Client: The target is a glutaredoxin domain-containing protein from a viral metagenome: MEFEEPSKTVYTIYSKSGCTFCTKVKKLLQEKNYAFDMIDCDEYLLDDKEGFLEFIKDRAGKEYRTFPIVFRCGNFVGGFTETKKLIDIEEVFAGF
The starting antibody Fv, with heavy (HC) and light (LC) chains each numbered sequentially, is: VH: EVQLQESGPSLVKPSQTLSLTCSVTGDSFKRRPWSWIRKFPGNKLEYMGYIDYDNKAYYHPSLKSRISITRDTSKNQHYLQLSSVTTEDTATYYCANGSFEYWGEGTLVTVSA VL: DIVLTQSPATLSVTPGDSVSLSCRASQSVLLLLHWYQQKSHESPRLLIKYANQRASGIPSRFSGSGSGTDFTLSINSVETEDFGMYFCQQLSEYTATFGGGTKLEIK

The two are predicted to dock like this:
Amino acid sequence: MEFEEPSKTVYTIYSKSGCTFCTKVKKLLQEKNYAFDMIDCDEYLLDDKEGFLEFIKDRAGKEYRTFPIVFRCGNFVGGFTETKKLIDIEEVFAGF
Amino acid sequence: EVQLQESGPSLVKPSQTLSLTCSVTGDSFKRRPWSWIRKFPGNKLEYMGYIDYDNKAYYHPSLKSRISITRDTSKNQHYLQLSSVTTEDTATYYCANGSFEYWGEGTLVTVSA
Amino acid sequence: DIVLTQSPATLSVTPGDSVSLSCRASQSVLLLLHWYQQKSHESPRLLIKYANQRASGIPSRFSGSGSGTDFTLSINSVETEDFGMYFCQQLSEYTATFGGGTKLEIK
């Protein structure tokens, strides 16, 4: 099964149905006006869950089994907590 | 173009307070986070702290008892004070903006009897 | 206390070579890592911000990669002007710690 690659230019949110923190990270990126792709993983998880998690492991550099799974410009970030920390810290050190 | 310049004494005696000024010039003056960084002999860099747009300062814990970072927005200047200096505080001191894209030229401060 | 370990300490190369410099963090810093060049008697120059974003005016031969604890600065076809010190800096904590540096020198 072919899995969609994380974007090299924007955020990517791998999500699934019923994921409260997937909704939260989407809202966070929208409120901060960051561009992102959202990938619905329901079929991946139904059809080839182990293949999908190995695909993520190869790109994240570690096993990561919880949703959301967030990348920024192709680089692994983590879930909601890590994405919020990244954005909050970036705002502290912004050059505005 | 934004420019930063550190100024202050180049020689300070042990136990005294080191006081430096960072002057900012350019096509806009901004209420932004400003940082102080120092480079020790042997090419070791240390982030000392920053002052945010609300004039709240944040310090490296190892310096917290001795450091003060303040600002005068009307003069577009930022200030570093480091009390109770020792020879281990001998370093080149830099100021930088919040994104670290603009740095001052640096000023060497020697702490010696 | 986040410790950044840069390796190698010194890298000797001929102009035209391609090189990679390593920065390893003692705990995850997410993507909050900057790379700097510092030549003798100059201020640090920001090269890469947030792991993989080139700063304004930085040549495309410089690139960054990595996340979490392992980060790499790559220089394709080193030019004579590239020799000097290279530092990484984490911004995951307000302590904003620097690594110990890698010296890039002519062979």

Consultant: All structures and binding effects here are a prediction model's presumably reasonable guesses, not measurements.

Client: What does LC L91P+S92G do?

Consultant: It is predicted to diminish binding sharply. In the starting design, LC L91 rests against target F93 and LC S92 hydrogen-bonds to target K85. The variant has no reliable pose. Proline beside glycine may reshape CDR-L3, though either could be responsible.

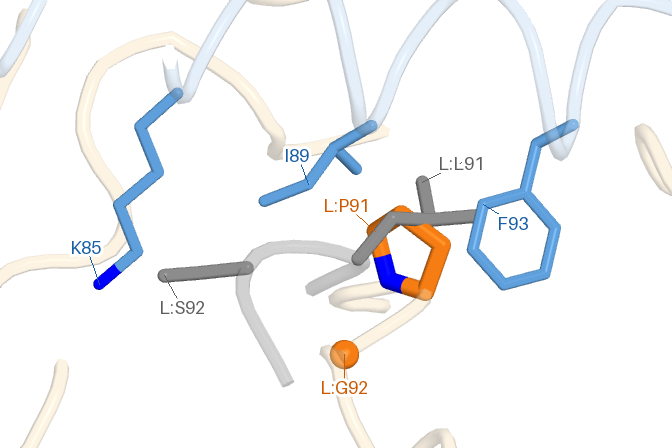
LC L91P+S92G near target K85, I89 and F93, with old side chains gray, new ones orange and target residues blue. The close-ups each come from a single predicted structure, whose polar contacts are dashed; some don't hold up in repeat predictions, and the text doesn't count them.

Client: And LC L32V+Y94F?

Consultant: The predicted effect is negative. In CDR-L1, the shorter LC V32 keeps target I89 but loses L86. LC F94 newly reaches target I89 and V92, and LC E93 gains a salt bridge to target K85. These gains apparently fall short, but the two changes cannot be separated.

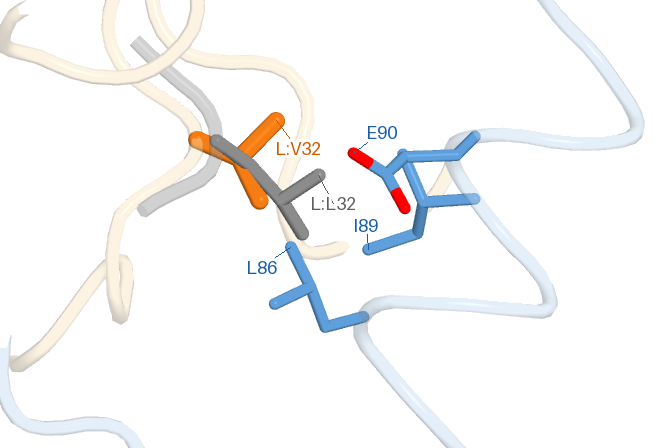
LC L32V with target L86, I89 and E90.

Client: What about HC R32H+LC E93I?

Consultant: This pair is predicted to boost binding and becomes the incumbent. HC H32, in CDR-H1, still lies against target G95 and F96, without arginine's hydrogen bonding to their backbone. LC E93 had no consistent contact, whereas isoleucine meets target I89, a plausible hydrophobic gain. LC S92 loses its bond to target K85, so that bond seems dispensable.

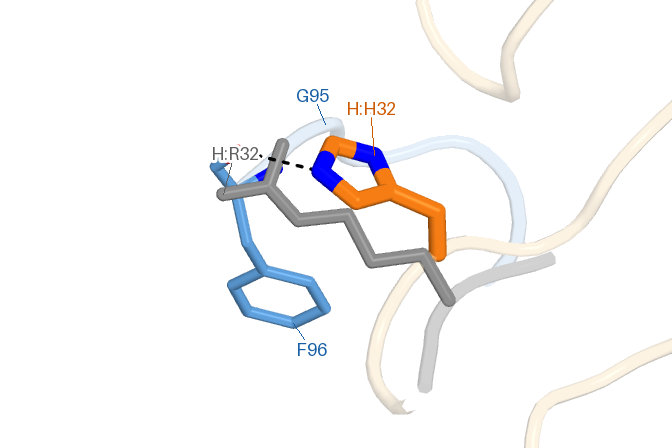
HC R32H with target G95 and F96.

Client: How does HC F100L+LC S92P compare?

Consultant: Its predicted effect is strongly negative, and no dependable pose emerges. In the incumbent, HC F100 of CDR-H3 sits against target F93, while LC S92 only grazes target I89 and F93. Losing the aromatic ring or constraining CDR-L3 with proline could each explain it.

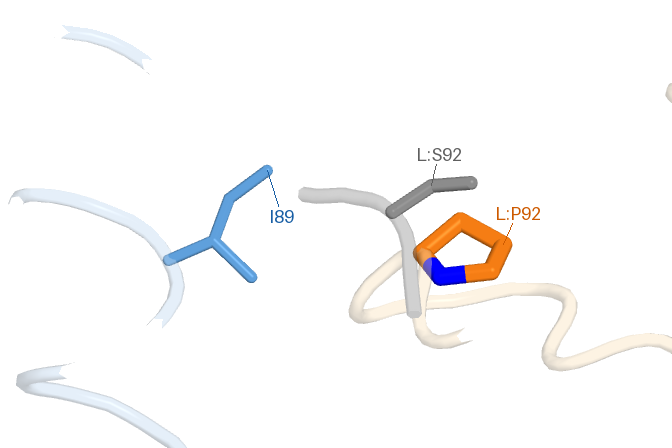
LC S92P beside target I89.

Client: And HC F100S+LC L31K?

Consultant: Predicted binding is greatly diminished, with the pose unresolved. Serine removes the ring that meets target F93. Lysine puts a positive charge where LC L31 nestles among target R72, N75, V77 and L86. Both sacrifice hydrophobic packing, so neither can be singled out.

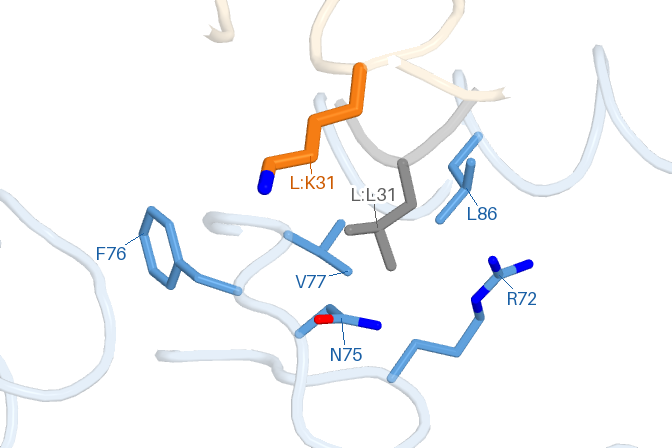
LC L31K among target R72, N75, F76, V77 and L86.

Client: What happens with LC Y50E+N52F?

Consultant: The predicted effect is neutral, so the incumbent stays. In CDR-L2, LC E50 keeps tyrosine's contact with target E90 and adds a salt bridge to R72, but brings like charges together at E90. LC F52 trades a hydrogen bond to the target's C73 backbone for broader packing across R72, C73 and N75. Gains and costs may cancel.

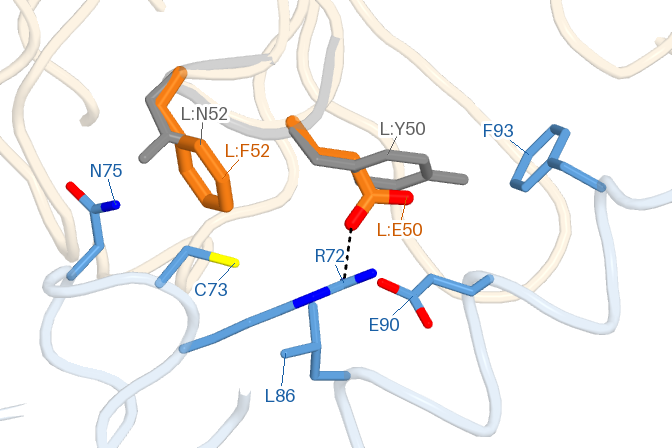
LC Y50E+N52F near target R72, C73, N75 and E90.

Client: And LC N52Y alone?

Consultant: The predicted effect is positive, and the change carries forward. Asparagine bonded to the target's C73 backbone and touched N75. Tyrosine covers both and hydrogen-bonds to target R72. A ring with a polar tip seems to suit this patch, even though LC L31 loses target V77.

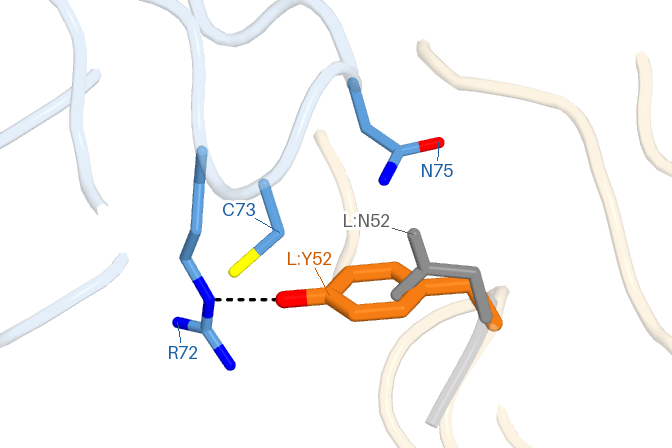
LC N52Y with target R72, C73 and N75.

Client: What comes of HC D27M+G98W?

Consultant: The pair is predicted to diminish binding substantially. HC G98 only brushed target F93, and tryptophan spreads over F93, A94 and G95. However, target F96 loses its contacts with both HC position 27 and HC Y102. Added bulk in CDR-H3 may disturb the fit around the target's tail, though methionine could contribute.

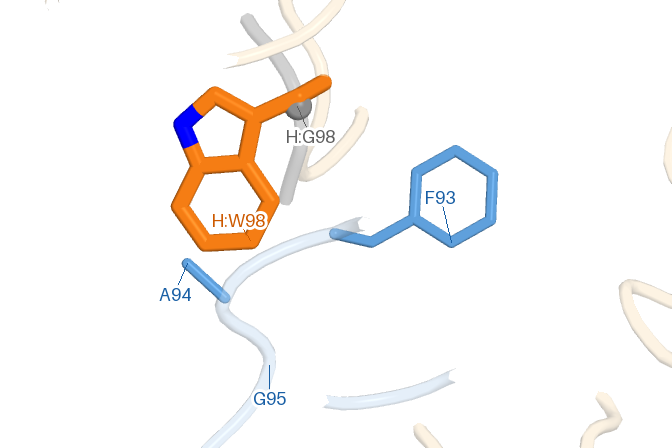
HC G98W with target F93, A94 and G95.

Client: What does LC L31E do?

Consultant: The predicted effect is strongly negative. Glutamate forms a salt bridge with target R72 but gives up leucine's packing against R72, N75 and L86. Because this change stands alone, it suggests that a snug nonpolar fit matters more here than charge pairing.

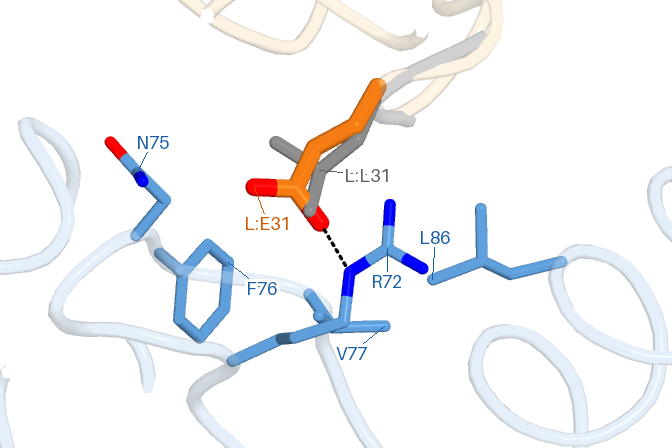
LC L31E among target R72, N75, V77 and L86.

Client: And HC G98W+LC L31Y?

Consultant: Together they are predicted to diminish binding severely, leaving no trustworthy pose. Large rings replace both the glycine next to target F93 and the leucine against target R72, N75 and L86. Crowding at either site is plausible.

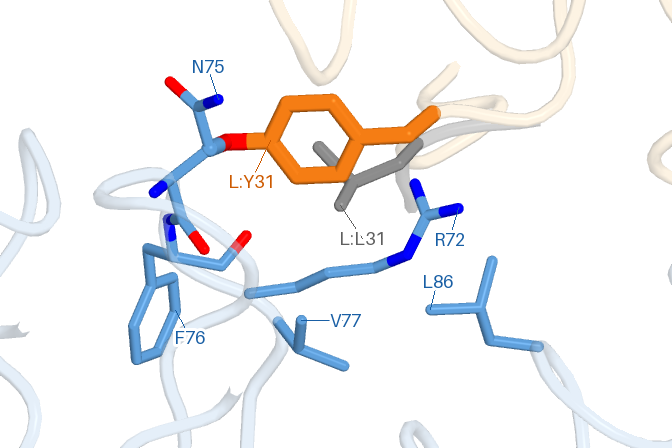
LC L31Y among target R72, N75, V77 and L86.

Client: How about LC L32F+Y52G?

Consultant: The predicted effect is heavily negative, and the model cannot place the binder with confidence. Phenylalanine may be too bulky where LC L32 meets target L86 and I89. Glycine also strips away LC Y52's bond to target R72 and its cover over C73 and N75.

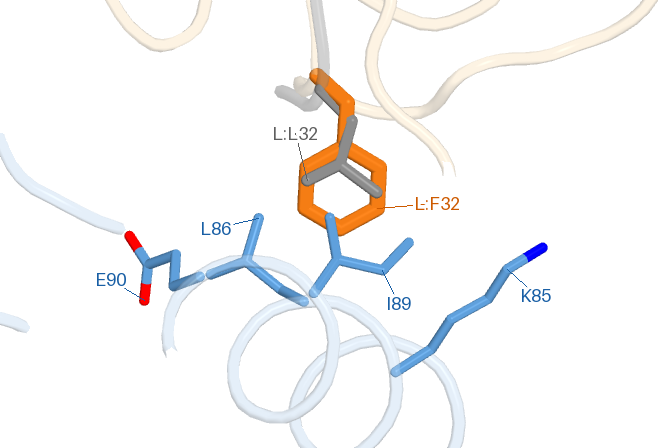
LC L32F with target K85, L86, I89 and E90.

Client: What about HC Y50R+LC L30V?

Consultant: This variant is predicted to boost binding and takes over as incumbent. HC R50, in CDR-H2, keeps target F93 but releases V92. LC V30 keeps target E82 and exchanges K85 and L86 for V77, while LC L32 picks up K85. HC R31 now packs against target F96 and forms a backbone-to-backbone hydrogen bond with it, as HC H32 and Y102 lose that residue. The interface may settle better overall, but neither change earns sole credit.

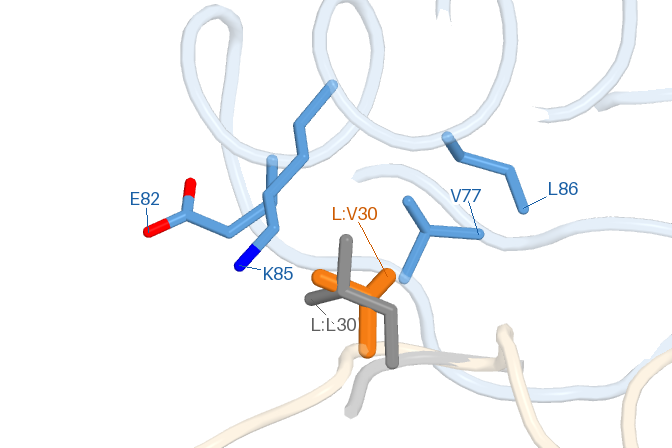
LC L30V with target V77, E82, K85 and L86.

Client: And HC G98F alone?

Consultant: Its predicted effect is strongly negative. The ring makes fuller contact with target F93 than glycine did, but the pose shifts. Two backbone hydrogen bonds disappear, from HC R31 to target F96 and from HC S99 to target F93. Glycine probably leaves the room those close approaches need, which also fits both tryptophan variants.

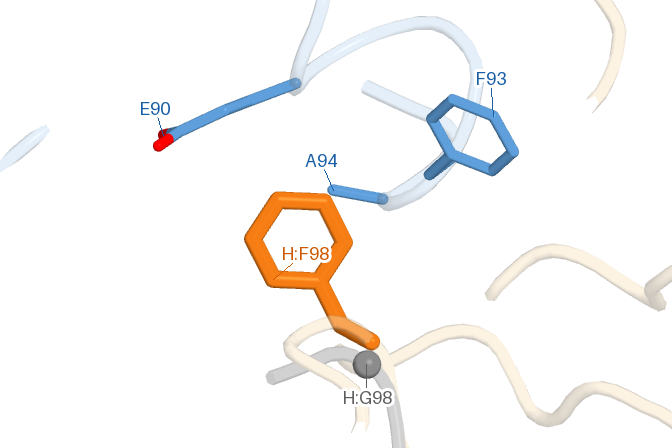
HC G98F near target E90, F93 and A94, with the old binder overlaid on the new pose.

Client: How does LC L31I+Y50R fare?

Consultant: It is predicted to diminish binding markedly. LC I31 keeps target L86 but loses R72 and N75. LC R50 turns tyrosine's contact with target E90 into a salt bridge, yet sits near the like-charged R72. Hydrogen bonds to the target backbone also vanish, from HC S99 to F93 and from framework residue LC S67 to F76. Altered branching, repulsion or both may unseat the binder.

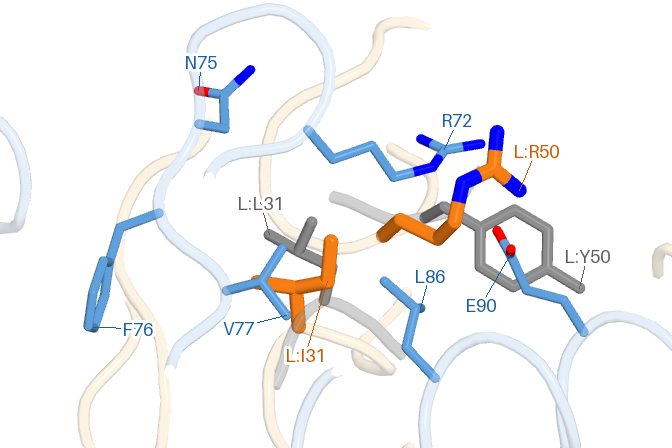
LC L31I+Y50R near target R72, N75, L86 and E90.

Client: And LC L32N+Q53S?

Consultant: The predicted effect is very negative, with no credible pose. LC L32 lay against target K85, L86 and I89, a largely nonpolar helical surface that probably suits asparagine poorly. LC Q53 only skimmed target R72, making it the less likely cause, though that is not isolated.

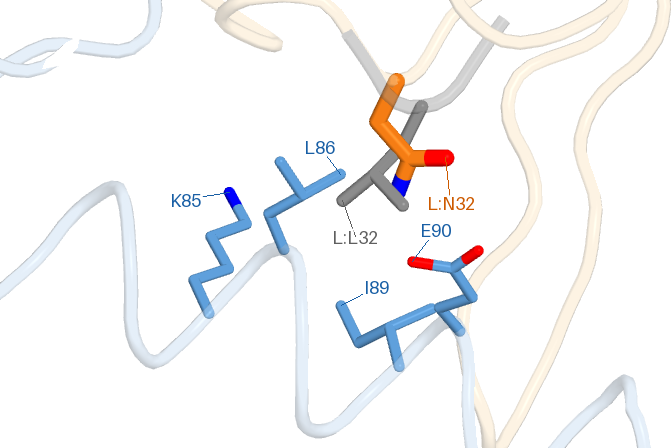
LC L32N near target K85, L86, I89 and E90, with the variant overlaid on the earlier pose.

Client: What about LC Y52N+S92W?

Consultant: This is predicted to diminish binding. Restoring asparagine loses the bond to target R72 and the C73 contact, leaving a faint touch on N75. Unlike serine, LC W92 packs against target E82 and K85, with a backbone hydrogen bond to K85. However, LC L32 loses target K85 and LC I93 loses target I89. The result agrees with tyrosine's earlier advantage, and leaves tryptophan's own effect uncertain.

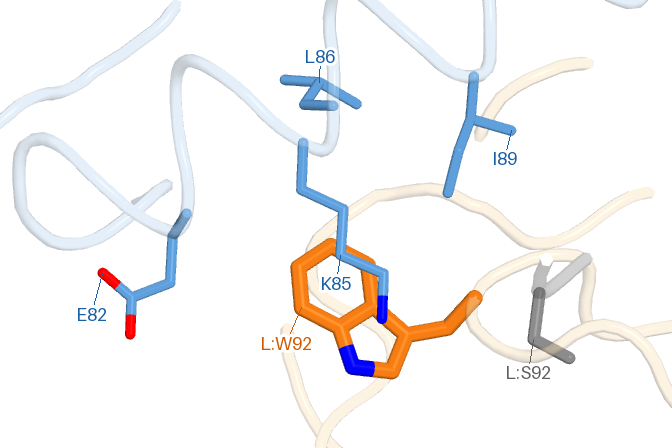
LC S92W near target E82, K85, L86 and I89, with the old binder overlaid on the new pose.

Client: Which design is best overall?

Consultant: The incumbent, carrying HC R32H+Y50R and LC L30V+N52Y+E93I. It has a confidently modelled interface and is predicted to bind far better than the start: VH: EVQLQESGPSLVKPSQTLSLTCSVTGDSFKRHPWSWIRKFPGNKLEYMGRIDYDNKAYYHPSLKSRISITRDTSKNQHYLQLSSVTTEDTATYYCANGSFEYWGEGTLVTVSA VL: DIVLTQSPATLSVTPGDSVSLSCRASQSVVLLLHWYQQKSHESPRLLIKYAYQRASGIPSRFSGSGSGTDFTLSINSVETEDFGMYFCQQLSIYTATFGGGTKLEIK

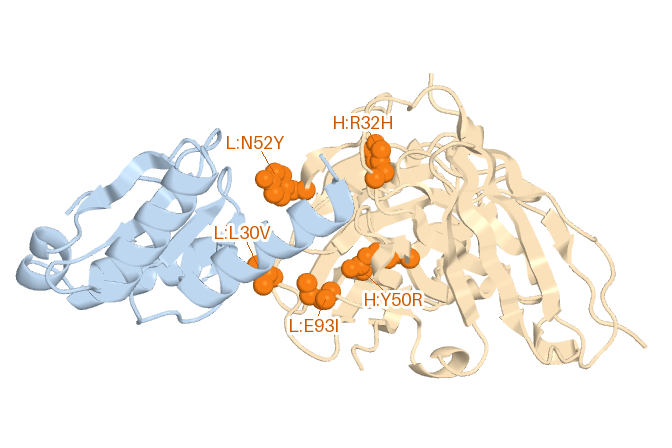
The final complex, with the target pale blue, the binder pale orange and side chains that differ from the start as orange spheres.

Client: What does this target want from a binder?

Consultant: The predictions favor hydrophobic cover along its C-terminal helix. Target F93 is central, met by HC P33, R50 and F100 and LC L91. Target L86 and I89 appear to suit medium aliphatic side chains, supplied by LC L31, L32 and I93, with LC V30 covering target V77 and E82. Tyrosine is favored at LC 52, against target R72, C73 and N75, and the best design retains it at LC 50, against target E90.

The predictions also favor keeping glycine at HC 98 and preserving hydrogen bonds to the target backbone: HC R31 to F96, HC S99 to F93 and LC S67 to F76. They argue against bulk at HC 98 and against trading LC L31's packing for a salt bridge. Replacing HC F100 or LC L32, or putting proline in CDR-L3, also looks risky, although that evidence comes only from paired changes.